The surface this nanobody covers is mostly a sheet of strands on a sensor histidine kinase from Streptosporangium canum, where small nonpolar side chains lie among charged ones and a tryptophan.

Target sequence: MSLAGEAESARSVLAAAGIEVELALAHEELPAEVENVLGTVLREAVTNVLTHSSARHCAITTVTEEDTVRLRVCNDGVRSDRGRPGSAGIGNLTTRLAALDGRLGTAREDGWFELTAQAPVTRRPSPLPAG

Starting nanobody: QVQLQESGGGLVQPGGSLRLSCAASGFTGLPLNVGWFRQAPGKEREFVAASSRPGGRTNYADSVKGRFTISTDNAKNTVYLQMNSLNSGDTAVYYCAAIFSVLRRLRDPDEYDYWGQGTQVTVSS

Modelled complex:
């Protein structure tokens, strides 16, 4: 499933839980491996919104800039407590993004949480086609 | 490519009105935060107004509160700044700017990733 398709599915799931969702998708076509990892990040982020927050609003954005794609997932209704068990999923995704020369980060401010996942979209040159 | 294009600037008499538009392209939807800033000659760029999404919150500089209104048209990917009761202190180049993040330093121009080229507003007696 494409990243855009994952984002629409995420909107549907979150809306069913009563969460108002904004999508702003500005990414270009992605290498399959990047798209797969970002799709997984998005699914995990949605699960975290549903299980670890009292969100009433969520935003999902994608942007491609200077050969880097960034996925952001943000929500309100976030407690200041950091003791919840969901951090194990973040560690795995950080490792997978690092394998693609990407990064995953989180930020929290004024009751909002933001997860940012990014990776290069320029694939390594392929061998010349046997053509 | 995310692009912002301002329009609607011009020359207006004191007490008049203008509506600025910021058309956004290169993506689906509107950026999460869109801000308007202005810069008069010899002065620092200053915050005017911002719209935060989701949630529809707005924020205004004290100098424009009650006179300016920010609004959006999602179908056209456009953000507007309605400016009423203009005075000479409003003369400036107006810029729209966008962030794809919900971080709350909306008044800080260094937080904005995307900027338009600006549109001139001149209020002359």
């Amino acid at each position: 499933m494409s990243l855009a398709g994952e984002a629409e599915s995420a909107r549907s799931v979150l809306a069913a839980a009563g969460i108002e969702v904004e999508l702003a998708l500005a990414h270009e076509e992605l290498p399959a491996e990047v798209e797969n990892v970002l799709g997984t990040v998005l699914r995990e982020a949605v699960t975290n919104v549903l299980t670890h927050s009292s969100a009433r609003h969520c935003a999902i954005t994608t942007v491609t800039e200077e050969d880097t794609v960034r996925l952001r997932v943000c929500n309100d209704g976030v407690r200041s407590d950091r003791g919840r068990p969901g951090s194990a999923g973040i560690g795995n995704l950080t490792t997978r993004l690092a394998a693609l020369d990407g990064r995953l980060g989180t930020a929290r401010e004024d009751g909002w949480f933001e997860l940012t996942a990014q990776a290069p979209v320029t694939r390594r040159p392929s061998p010349l086609p046997a053509g | 490519q995310v692009q912002l294009q301002e329009s609607g600037g011009g020359l207006v008499q004191p007490g008049g009105s203008l509506r600025l538009s910021c058309a956004a392209s290169g993506f689906t939807g509107l950026p999460l935060n869109v801000g308007w800033f202005r810069q008069a000659p010899g002065k620092e760029r200053e915050f005017v107004a911002a719209s935060s999404r989701p949630g529809g919150r707005t924020n205004y500089a004290d100098s424009v509160k009650g006179r300016f209104t920010i609004s959006t048209d999602n179908a056209k990917n456009t953000v507007y700044l309605q400016m009423n009761s203009l005075n000479s202190g409003d003369t400036a180049v107006y810029y729209c700017a966008a962030i794809f993040s919900v971080l709350r330093r909306l008044r800080d121009p260094d937080e904005y990733d995307y900027w338009g080229q600006g549109t001139q507003v001149t209020v002359s007696s």

All structures and binding effects here are computed, and none is measured. Numbering runs sequentially along each chain and follows no antibody scheme.

At the start, the binder's CDR1 loop lies along target L25 and A26, CDR2 covers target E22, H57 and A59, and CDR3 reaches across target T61, C74 and W112. Each step mutates the running best, initially this starting design.

Problem: What do F27Y in CDR1 and R104T in CDR3 do together?

Solution: The pair comes out behind in the prediction and is dropped. Binder F27 rests against target A26, while binder R104 only grazes target E109. The variant cannot be placed reliably, so its contacts cannot tell us which mutation is responsible.

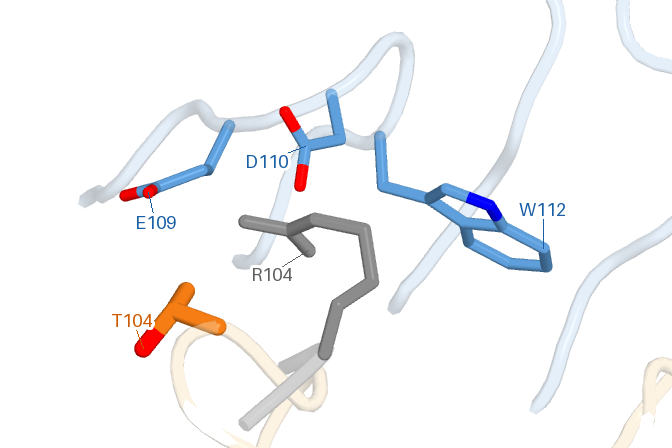
R104T beside target E109, D110 and W112, with the old side chain gray, the new one orange and target residues blue. In every panel, a dashed line is a polar contact in that particular model; the description keeps to bonds found in a majority of the models.

Problem: How does the binder fare with T28S and L103P?

Solution: This step is predicted to be deleterious, and the starting design stays. Binder T28 makes a backbone-to-backbone hydrogen bond with target L25, and binder L103 brushes target E109 and E114. No dependable binding geometry emerges afterward. Serine lacks threonine's methyl group and proline restricts the backbone, so either could disturb a loop.

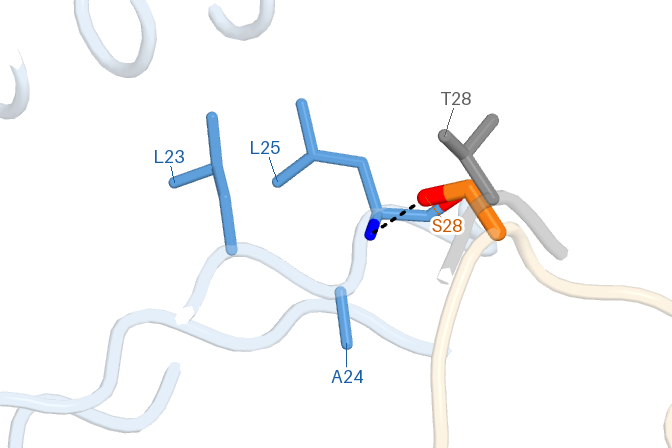
T28S beside target L23, A24 and L25.

Problem: What happens when S101E places an acid in CDR3?

Solution: It comes out behind in the prediction and is discarded. Binder S101 hydrogen-bonds to target E114, whereas the glutamate variant has no trustworthy placement. A long acidic side chain may fit poorly beside that target acid.

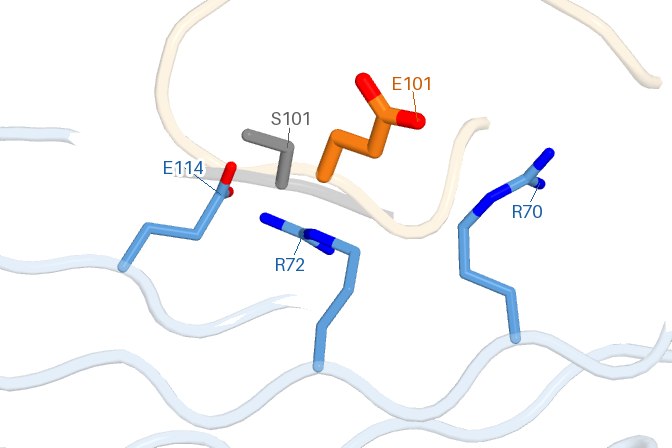
S101E near target R70, R72 and E114.

Problem: What follows from F27I, which trades a ring for a branched side chain?

Solution: The mutation is predicted to be strongly beneficial and gives a new running best. Where phenylalanine touches target A26, isoleucine settles against both A24 and A26. Its compact nonpolar shape probably suits the shallow patch these alanines form.

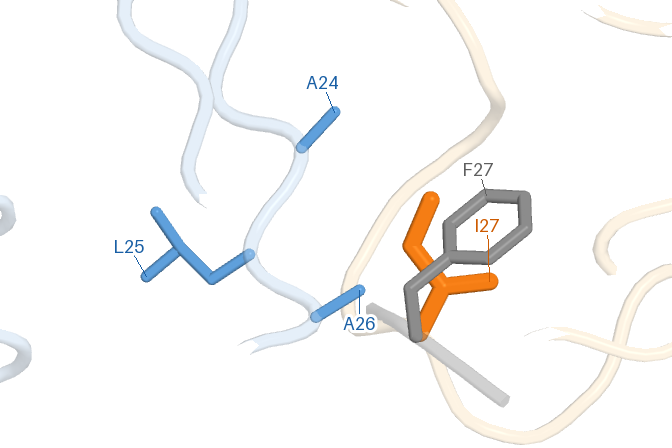
F27I beside target A24, L25 and A26.

Problem: Where do I27M, F100G and L103K take the design?

Solution: It lands far behind in the prediction, and none of the three is kept. Before the change, binder I27 covers the alanine patch, binder F100 lies on target A24 and T61, and binder L103 meets target A107, E109 and E114. The variant's position is unresolved. Disturbing so much packing at once is a plausible cause, but no single mutation can be blamed.

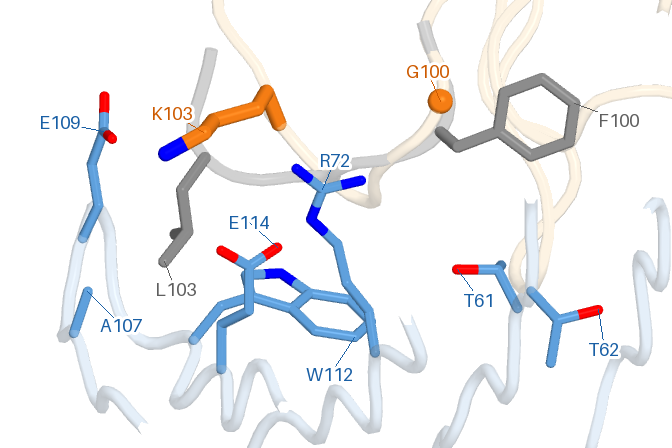
F100G and L103K with target residues including T61, A107, E109 and E114.

Problem: What if those two CDR3 positions instead receive F100V and L103F?

Solution: This pair comes out ahead in the prediction and is carried forward. Binder V100 contacts target A24 and V63, giving up the packing and backbone hydrogen bond that phenylalanine has with target T61. Binder F103 has no stable partner. Elsewhere, binder S101 switches its hydrogen bond from target E114 to R72, binder T28 gains packing against target L25, and binder V102 leaves target W112. The benefit may lie in this broader resettling.

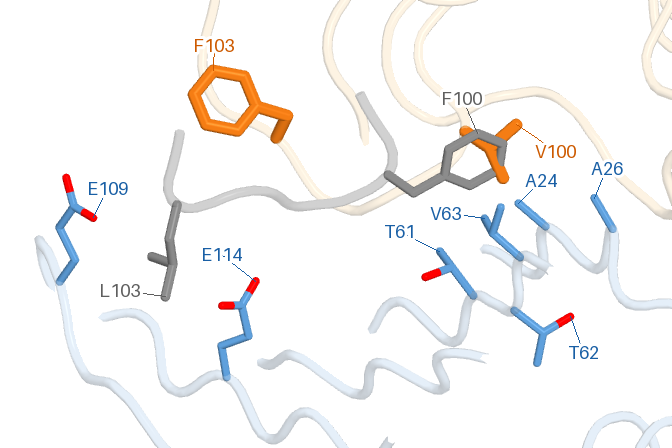
F100V and L103F with target residues including A24, T61, V63 and E109.

Problem: How does G29R in CDR1 affect the design?

Solution: It is predicted to be strongly deleterious, so glycine stays. Binder G29 makes only glancing contact with target L23, and the arginine variant yields no reliable complex. There may be too little room for a long side chain, or the loop may need glycine's backbone freedom.

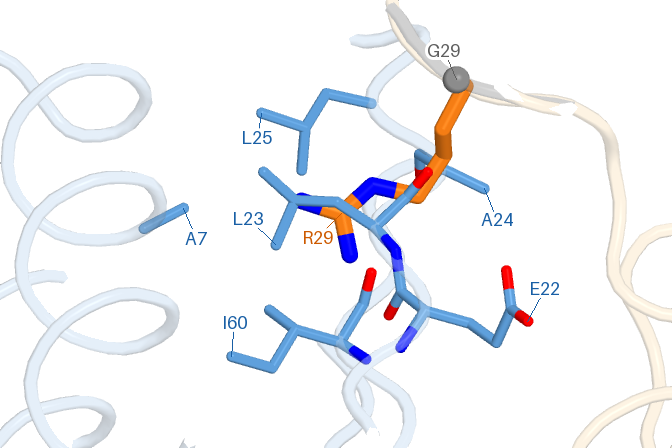
G29R laid onto the earlier design's pose, near target E22, L23, A24 and L25.

Problem: What comes of adding two charges, G55R in CDR2 and S101D in CDR3?

Solution: The step is predicted to be beneficial, and both mutations join the running best. Binder G55 scarcely reaches target H57, while arginine lies against H57 and W112. Binder D101 goes beyond serine's contact with target R72, forming salt bridges to R70 and R72, a backbone hydrogen bond to R72 and packing with T61. Binder F103 also gains target C74. Aspartate's shorter reach may explain the contrast with S101E, but the surrounding sequence differs and G55R may share the credit.

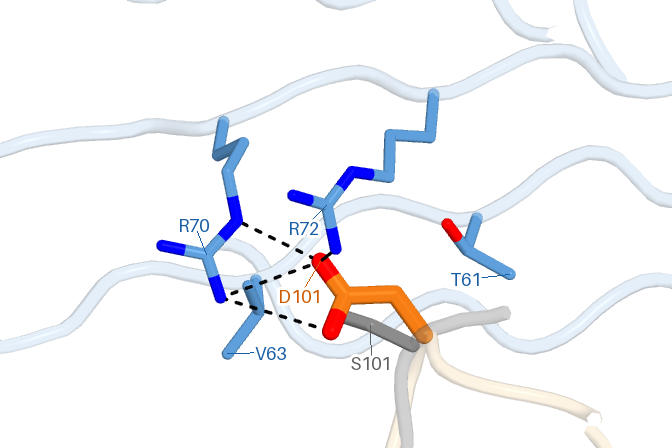
S101D among target T61, V63, R70 and R72.

Problem: What is the effect of R104Y alone?

Solution: The variant comes out behind in the prediction and is set aside. In the running best, binder R104 forms a salt bridge with target E109, and tyrosine finds no lasting contact in its place. Binder D101 also loses its backbone hydrogen bond to target R72, and binder F103 leaves target C74. The charge pair may help position CDR3.

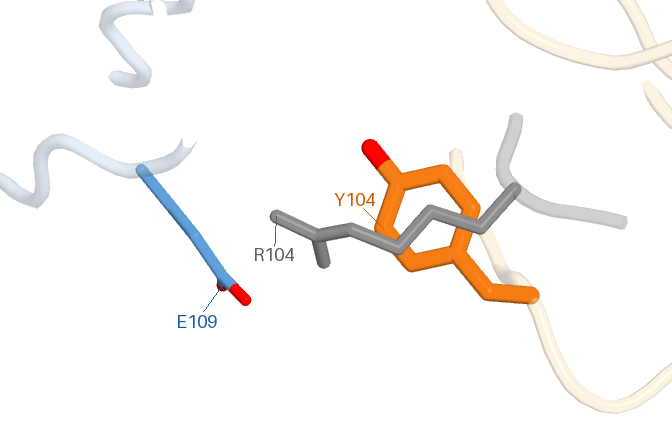
R104Y beside target E109.

Problem: How do G26N, R53Y and Y114I perform together?

Solution: They come out ahead in the prediction, and all three are kept. Binder Y53 gives up arginine's salt bridge with target E22 but nestles against E22, A59 and W112 and hydrogen-bonds to the backbone of target C58. Binder R55 takes over the salt bridge, leaving target W112. Binder position 26 remains marginal, and binder I114 loses tyrosine's hydrogen bond to target E65. The CDR2 rearrangement is a plausible explanation, though this step does not isolate it.

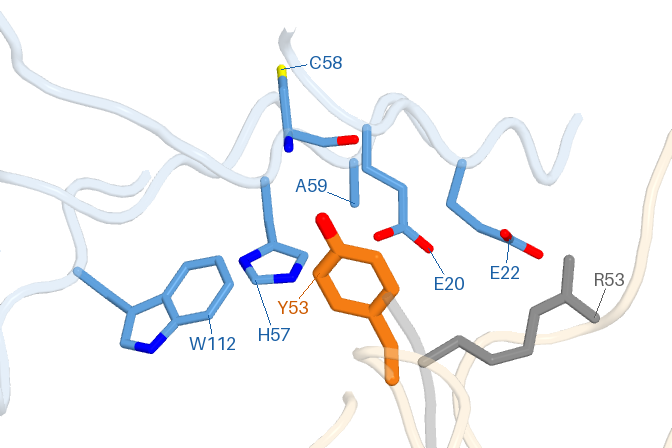
R53Y with target residues including E22, C58, A59 and W112.

Problem: What results from combining I27T, Y53S and V100L?

Solution: The combination is predicted to be strongly deleterious and is not retained. Binder I27 covers the target's alanine patch, binder Y53 spans target E22, A59 and W112, and binder V100 now touches target A26 and V63. The variant cannot be positioned with confidence. Added polarity, a missing ring and a longer side chain could each contribute.

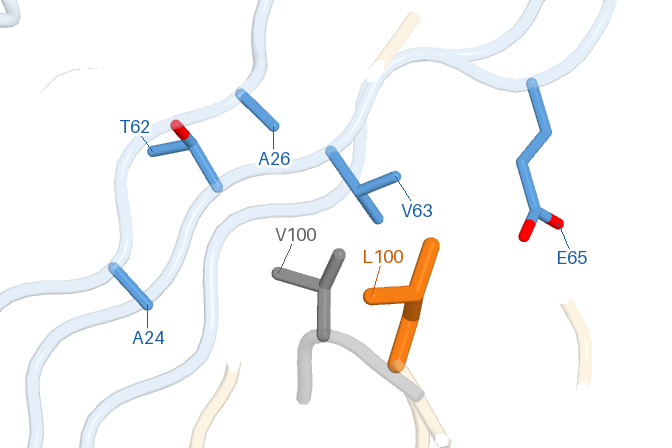
V100L laid onto the earlier design's pose, near target A24, A26 and V63.

Problem: What do T28S, G29K and F103P bring?

Solution: They put the design far behind in the prediction, leaving the running best unchanged. Beforehand, binder T28 holds target L25, binder G29 skims target L23, and binder F103 rests on target C74 and W112. Afterward, no convincing arrangement appears. The mutations resemble earlier unfavorable ones, but their separate costs are unknown.

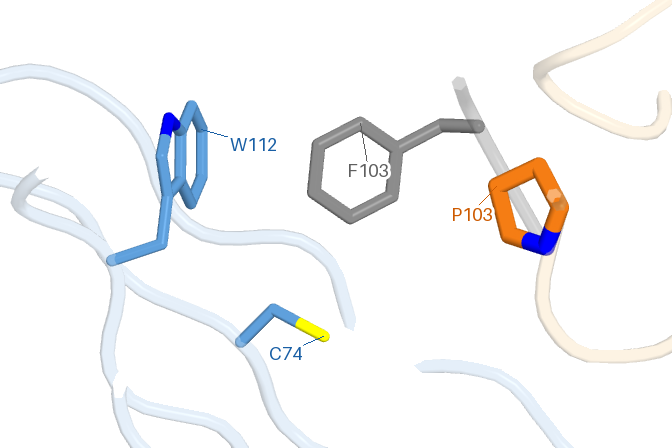
F103P laid onto the earlier design's pose, beside target C74 and W112.

Problem: What happens with T28I, which keeps the branching but removes the hydroxyl?

Solution: It is predicted to be deleterious, so threonine remains. Isoleucine preserves both the backbone hydrogen bond and the packing with target L25, so the local contacts do not explain the result. Farther away, binder L32 shifts from target A59 to A24, and binder D101 loses some contact with target T61 and R72, suggesting an indirect effect.

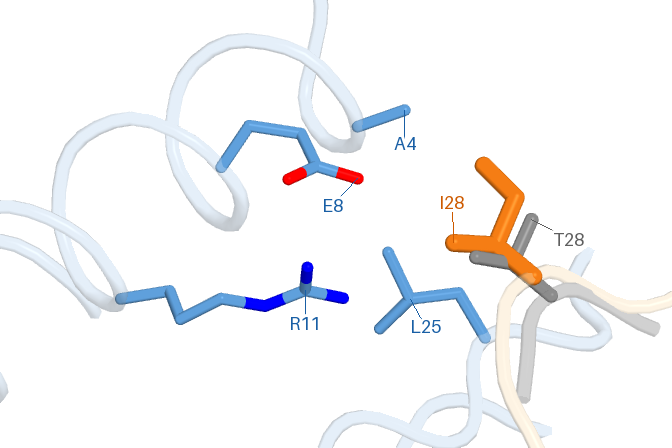
T28I near target A4, E8, R11 and L25.

Problem: How does the design respond to F103Q?

Solution: It comes out behind in the prediction, and phenylalanine is kept. The ring lies against target C74 and W112, whereas glutamine holds no consistent contact. Binder D101 again loses its backbone hydrogen bond to target R72. A flexible amide probably suits this nonpolar patch less well than a ring.

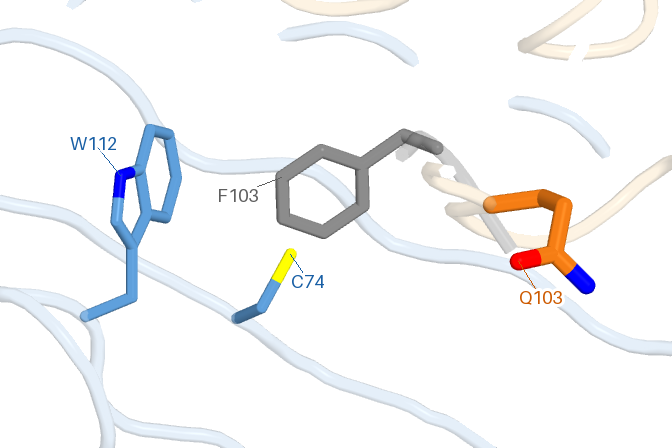
F103Q beside target C74 and W112.

Problem: Where do T28V and R55N leave the binder?

Solution: The pair is predicted to be strongly deleterious and is dropped. Binder T28 engages target L25, and binder R55 pairs with target E22; the variant's placement is too uncertain to compare. Asparagine cannot form that salt bridge, and valine, like isoleucine, lacks threonine's hydroxyl. Either loss may matter.

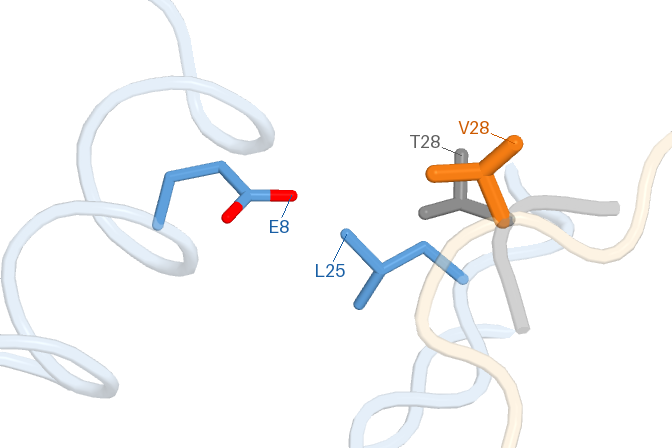
T28V laid onto the earlier design's pose, near target E8 and L25.

The overall best carries G26N, F27I, R53Y, G55R, F100V, S101D, L103F and Y114I. It comes out far ahead of the start in the prediction, with a confidently modelled interface.

Final sequence: QVQLQESGGGLVQPGGSLRLSCAASNITGLPLNVGWFRQAPGKEREFVAASSYPRGRTNYADSVKGRFTISTDNAKNTVYLQMNSLNSGDTAVYYCAAIVDVFRRLRDPDEYDIWGQGTQVTVSS

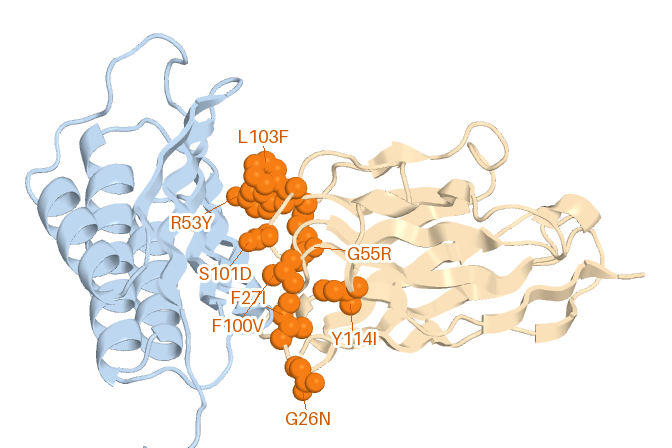
The final complex, with the target pale blue, the binder pale orange and side chains that differ from the start as orange spheres.

What, then, does this target want? The predictions favor compact, branched nonpolar side chains at binder positions 27 and 100, over target A24, A26 and V63. They favor aromatic rings around target W112, with binder Y53 also reaching the backbone of target C58 and binder F103 covering target C74. Binder L32 and P54 supply further packing. Charges do best when matched, as with binder D101 against target R70 and R72, and binder R55 against target E22. Several of these preferences rest on mutations made together.

The predictions also favor keeping binder T28 alongside target L25, glycine at binder position 29 and arginine at 104, although that arginine's salt bridge is not among the final contacts. They argue against a long charged side chain at 29, a purely nonpolar one at 28, glutamine in place of the ring at 103 and, at least in the starting design, glutamate at 101.